Mutations in a nanobody against a P27 family phage terminase small subunit from Bacillales

Target sequence: MDEKKIKALKNELLKRTNKKSKVHLEKVDRYINLVEIYYSLDDAIKDYGIMITTINGSQEFTKPNPAIAEKNKINSSLIALGKDLGLDVPMPLVGSNDSKSDLI

Starting nanobody, numbered sequentially like the target: QVQLVESGGGLVQAGDSLTLSCAASGRTFAIFGRGWFRQHPGKEREFVASISTRDGSTYYADSVKGRFTISRDDVKNMVYLQMNSLKPEDTAVYYCAAQVTLTGFRDADNYLYWGQGTQVTVSS

A model of the two together, with the target as the first chain:
Amino acid sequence: MDEKKIKALKNELLKRTNKKSKVHLEKVDRYINLVEIYYSLDDAIKDYGIMITTINGSQEFTKPNPAIAEKNKINSSLIALGKDLGLDVPMPLVGSNDSKSDLI
Amino acid sequence: QVQLVESGGGLVQAGDSLTLSCAASGRTFAIFGRGWFRQHPGKEREFVASISTRDGSTYYADSVKGRFTISRDDVKNMVYLQMNSLKPEDTAVYYCAAQVTLTGFRDADNYLYWGQGTQVTVSS
């Protein structure tokens, strides 16, 4: 994951958050950490692909790469924390007077 | 692209000690745990010990608690298994492994990267 993109994402999240609230700042930090984990799991998938063949005793087993299920769990956490951070509503624009209720 | 190499296995007598080492090389960004598993002849791999790379928490199988200690050296990118009071039942091929999930440090299915194994034989 590109560090510049991560910094830009964090800056956008900070614009949407109450910077006086330590709880909101911690939630932004957790969100960014989860994003970093999410994309680092792509590297594990690139190493072995979607399906993994392992040998256990005299038998050979093929199963999903465990990073895939972990990415799904992280994505669910990102969605939930994003809603908690208000990412499911439009970002208020400078000078806006609550007129953007029908935007996504 | 993560490579794991075990060393330190061998033939010992019951009651002896051994230290296994696991060297890791390559990318480690998605590694959240390091562990040891063992495989007895004709059996499936079983969990031995693991350590979280995030907070250093350790986990042990009941059969080895109090006898085995897992530790790490982050500078050398090494994980160690100190095995004391060895028993013939500890005879197995020992594998080090690296975990790609944030939890479930005892479950082999959560480990993506595996070493080739080192034989430990404990004679009675």

Every structure and binding outcome here was a prediction, and nothing was measured.

1. R27K was a probable wash for binding. In the binder's CDR1, R27 had formed a salt bridge with target D47, whereas lysine held no stable contact. That bridge appeared dispensable, and the starting nanobody remained the parent sequence.

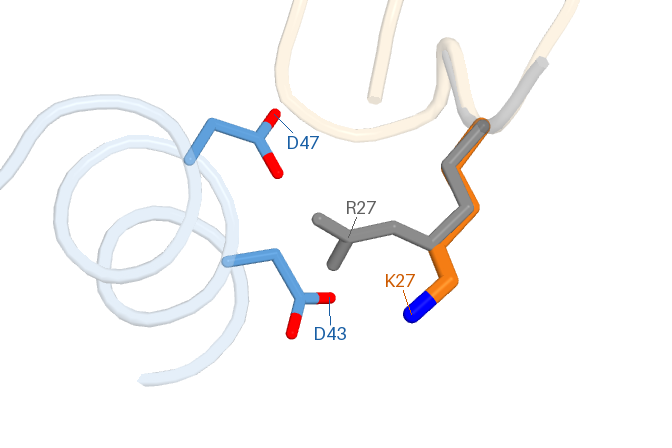
R27K near target D43 and D47, with the old side chain gray, the new one orange and target residues blue. The close-ups each come from a single predicted structure, whose polar contacts are dashed; only those that persist from model to model count as bonds in the text.

2. Predicted binding went down with L102S/D109S/N110R/Y113L, all in CDR3. The variant could not be placed reliably. It replaced L102, which had lain against target I37 and E70, and D109, which had paired with target K63, but no single mutation could be blamed.

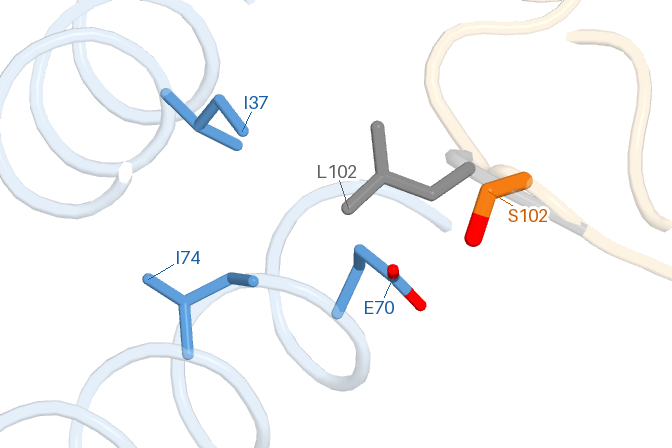
L102S with target I37, E70 and I74.

3. Given F29S/L102F, the variant was expected to fall short of the parent sequence in binding. No dependable pose emerged. Serine may have been too small to keep F29's contact with target D43, or phenylalanine too bulky for L102's place beside target I37.

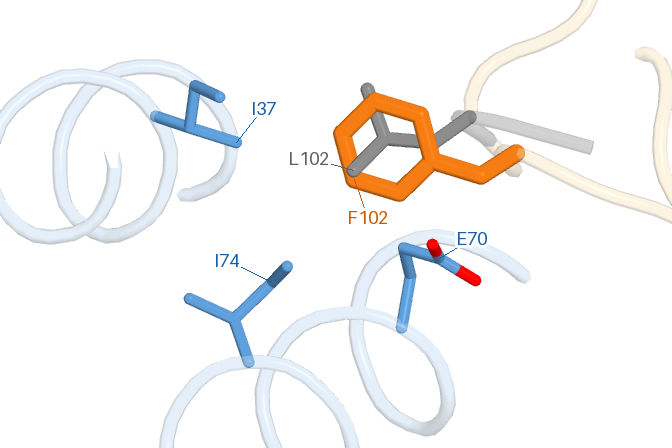
L102F with target I37, E70 and I74.

4. L112V gave a worse predicted binder. In CDR3, L112 had nestled among target A44, Y48, I52 and N65. The variant's placement was uncertain, but valine, one carbon shorter, probably underfilled this largely hydrophobic site.

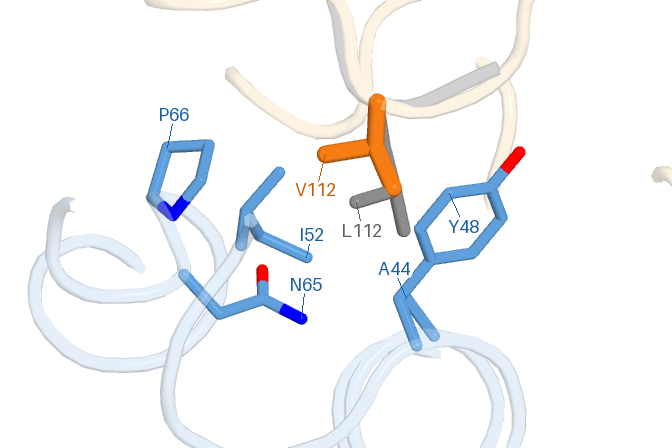
L112V with target A44, Y48, I52, N65 and P66.

5. With R27D, computed binding came out far weaker than for the parent sequence, with no reliable pose. Since lysine had lost the bridge to target D47 harmlessly, the likelier cause was repulsion between the new aspartate and target D43 and D47.

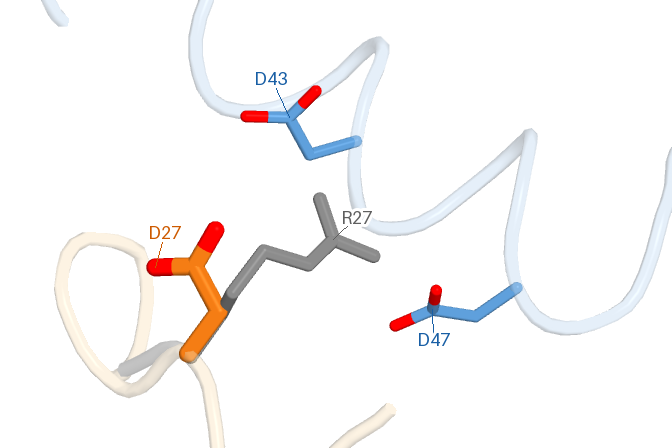
R27D laid onto the parent sequence's pose, near target D43 and D47.

6. L112K was a probable large impairment. The complex could not be modelled confidently. Putting a charge where leucine had met target A44, Y48 and I52 presumably carried a heavy cost in shedding water.

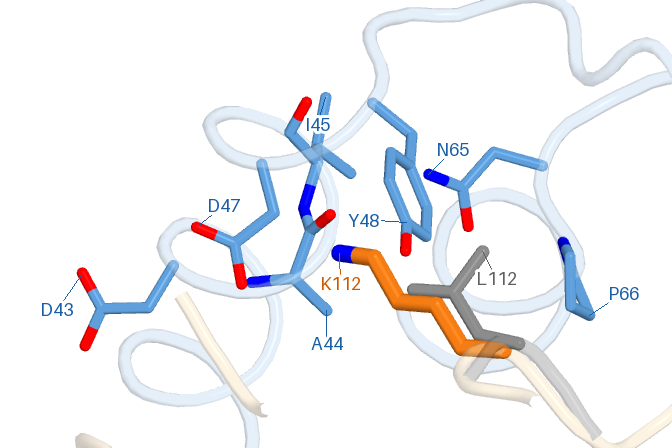
L112K laid onto the parent sequence's pose, among target residues including A44, Y48 and N65.

7. Modelled binding went up with F29K/Y113L. K29 only grazed target S40, and L113 kept contact with target Y48 but gave up tyrosine's hydrogen bond to target D47. Binder Q1 now touched Y48, and the backbone of binder V2 hydrogen-bonded to it, possibly because leucine left more room. Neither mutation was isolated, and both entered the parent sequence.

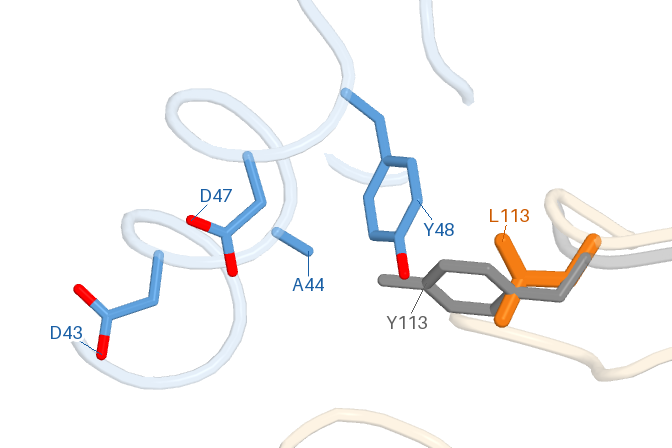
Y113L with target D43, A44, D47 and Y48.

8. Given A30P/N110Q, the variant was expected to bind far less well than the parent sequence. Its pose was unresolved. A30 had sat against target S40 and L41, while N110 had only brushed target P66. Proline may have distorted CDR1, though glutamine could not be excluded.

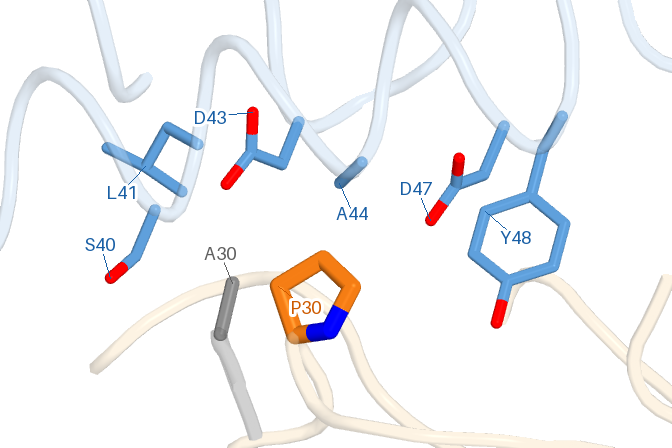
A30P beside target S40, L41, D43, A44, D47 and Y48.

9. A30Y gave a better predicted binder. Where alanine had reached only target S40 and L41, tyrosine lay along target S40, D43, A44, D47 and Y48 and hydrogen-bonded to D47. Binder R27 also gained salt bridges to D43 and D47. A broad ring with a polar tip seemed to suit this helix face, and the mutation was kept.

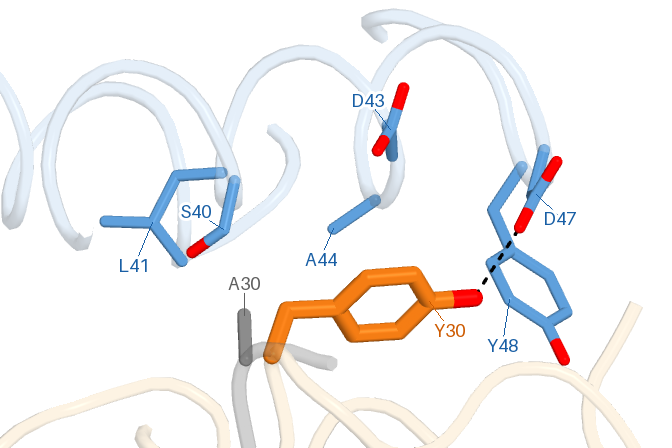
A30Y beside target S40, L41, D43, A44, D47 and Y48.

10. With Y30N/F32Y/T101L/N110V, predicted binding came out much weaker than for the parent sequence. No trustworthy pose was found. Losing the Y30 ring was a plausible cause, but the residues touching target I37 (F32) and E70 (T101) had changed too.

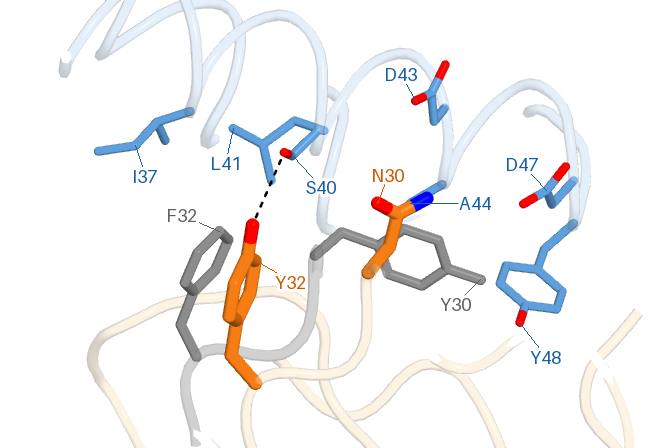
Y30N and F32Y with target residues including I37, S40, D47 and Y48.

11. R27K/L112I probably left binding unchanged. K27 bridged to target D43 alone, while I112 kept target Y48, I52 and P66 and lost N65. Isoleucine, unlike valine, matches leucine in size, which may explain the tolerance. The parent sequence stayed as it was.

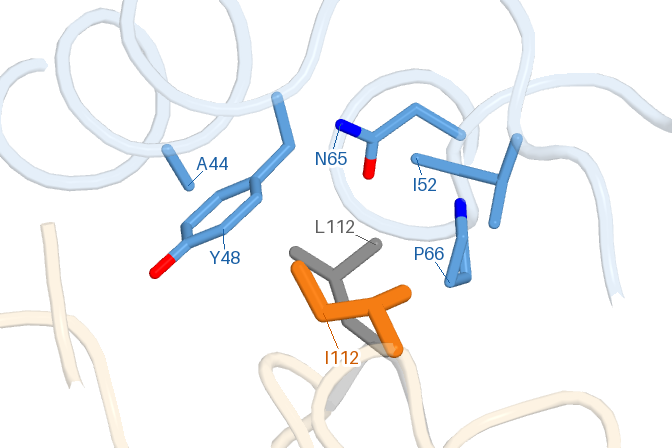
L112I with target A44, Y48, I52, N65 and P66.

12. Computed binding fell with K29F/Y30A/T103S/L113Y, which restored three starting residues. Y113 regained its hydrogen bond to target D47, but A30 touched only target S40, and binder Q1 and V2 lost their hydrogen bonds to the target. Those losses probably outweighed the gain. Position 103 made no lasting contact either way.

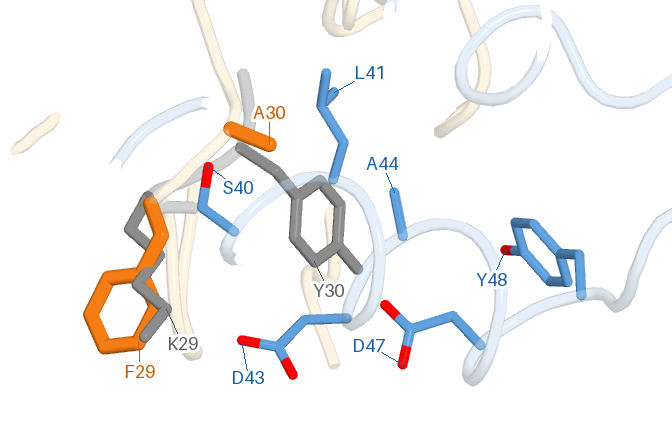
Y30A and K29F with target residues including S40, D43, D47 and Y48.

13. Given R27K/Q99S/L112I/L113K, the variant was expected to surpass the parent sequence in binding. K27 paired with target D47, I112 lay against target Y48 and I52, K113 skimmed Y48, and S99 had no persistent contact. Binder K29 now bridged to target D43. R27K/L112I had been neutral, pointing to Q99S, L113K or the combination, although their own contacts did not explain the gain. All four were carried forward.

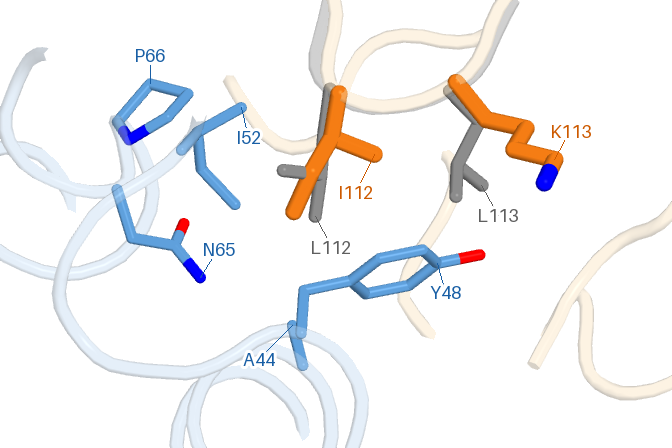
L112I and L113K with target A44, Y48, I52, N65 and P66.

14. K27R/K29E/F32L/K113Q gave no predicted change in binding. E29 put a like charge beside target D43, but R27 bridged to both D43 and target D47, Q113 hydrogen-bonded to target Y48, and L32 still touched target I37. Gains and losses may have cancelled, and the variant was not adopted.

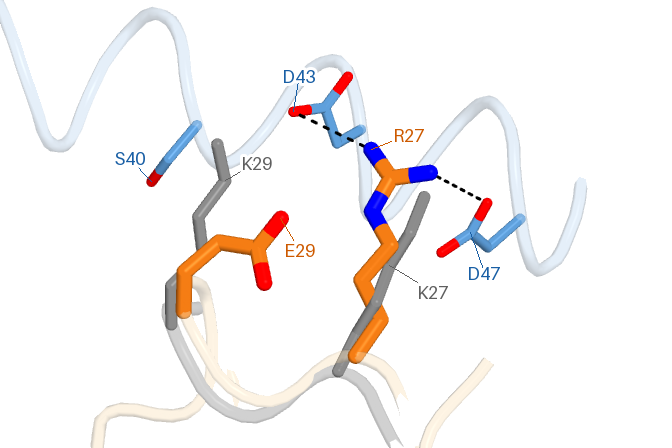
K27R and K29E with target S40, D43 and D47.

15. With Y30Q, modelled binding came out weaker than for the parent sequence. Glutamine kept the hydrogen bond to target D47 but otherwise rested only on target A44. Binder K29 lost its salt bridge, and binder F32 left target I37. The hydrogen bond apparently could not substitute for the ring's broad coverage.

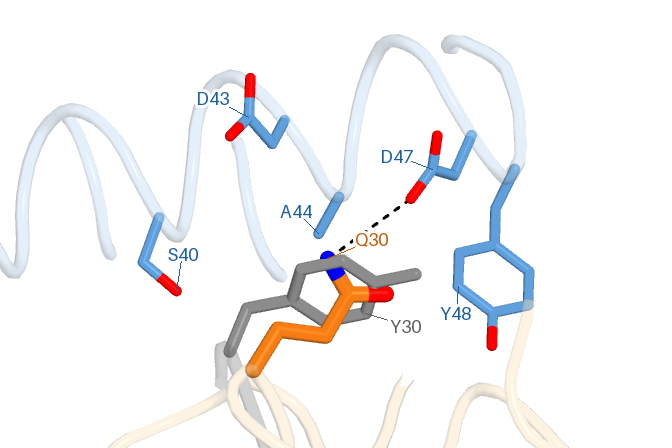
Y30Q with target S40, D43, A44, D47 and Y48.

16. F32R/D109E was a probable impairment. R32 traded a hydrophobic contact with target I37 for a hydrogen bond to target S40. The longer E109 lost the salt bridge with target K63, reaching it only through a backbone hydrogen bond. Binder K29 also lost its bridge, and either mutation could have been responsible.

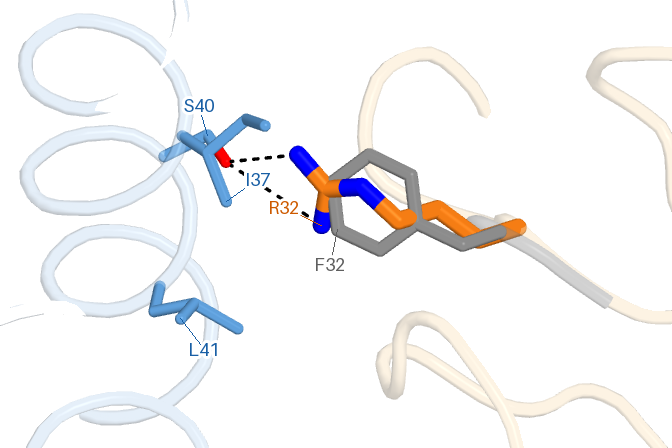
F32R with target I37, S40 and L41.

17. Predicted binding dropped sharply with R54H/I112W. In CDR2, histidine lost arginine's hydrogen bond to target N33. W112 touched target Y48 and P66 but no longer I52, while binder Q1, K27 and K29 lost contacts with target D47 or D43. The bulky indole may have displaced the binder, though its effect was not isolated.

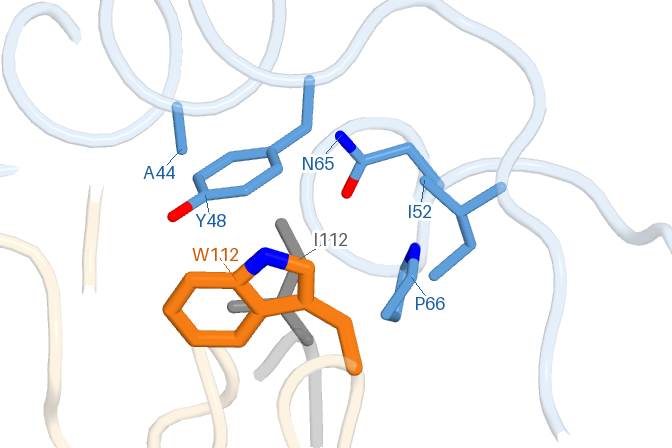
I112W with target A44, Y48, I52, N65 and P66.

18. Given K29D/Y30S/R54E/I112T, the variant was expected to fall far short of the parent sequence in binding. It had no credible pose. The mutations removed the Y30 ring, reversed the charges facing target D43 and N33, and made position 112 small and polar. Any of these could have contributed.

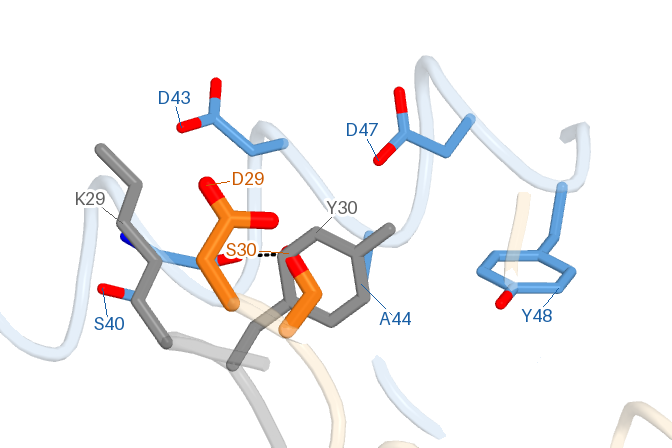
Y30S and K29D with target S40, D43, A44, D47 and Y48.

Variant 13 was the best overall and was predicted to bind far better than the start, with a confidently modelled interface. It differed from the start by R27K/F29K/A30Y/Q99S/L112I/Y113K.

Final sequence: QVQLVESGGGLVQAGDSLTLSCAASGKTKYIFGRGWFRQHPGKEREFVASISTRDGSTYYADSVKGRFTISRDDVKNMVYLQMNSLKPEDTAVYYCAASVTLTGFRDADNYIKWGQGTQVTVSS

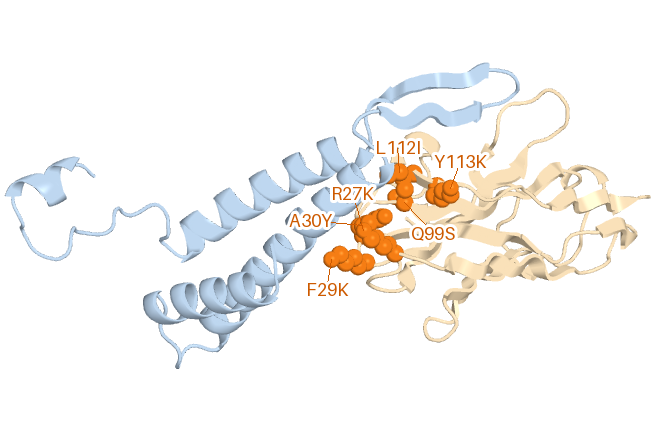
The final complex, with the target pale blue, the binder pale orange and side chains that differ from the start as orange spheres.

On this target, the predictions favored tyrosine at binder position 30, covering the helix from target S40 to Y48 and hydrogen-bonding to D47. At binder position 112 they favored leucine or isoleucine against target Y48 and I52. Lysine or arginine suited binder position 27, near target D43 and D47. Position 29 seemed more permissive: lysine could pair with D43, but glutamate was tolerated alongside other mutations.

With less direct support, the predictions favored keeping a hydrophobic residue at binder position 32 against target I37, leucine at 102 against target I37, E70 and I74, aspartate at 109 for target K63, and arginine at 54 for target N33. Binder position 113 did not need tyrosine. The choices to avoid were an acid at binder position 27, glutamine or a small residue in place of Y30, and a shorter, charged or probably much bulkier side chain at 112.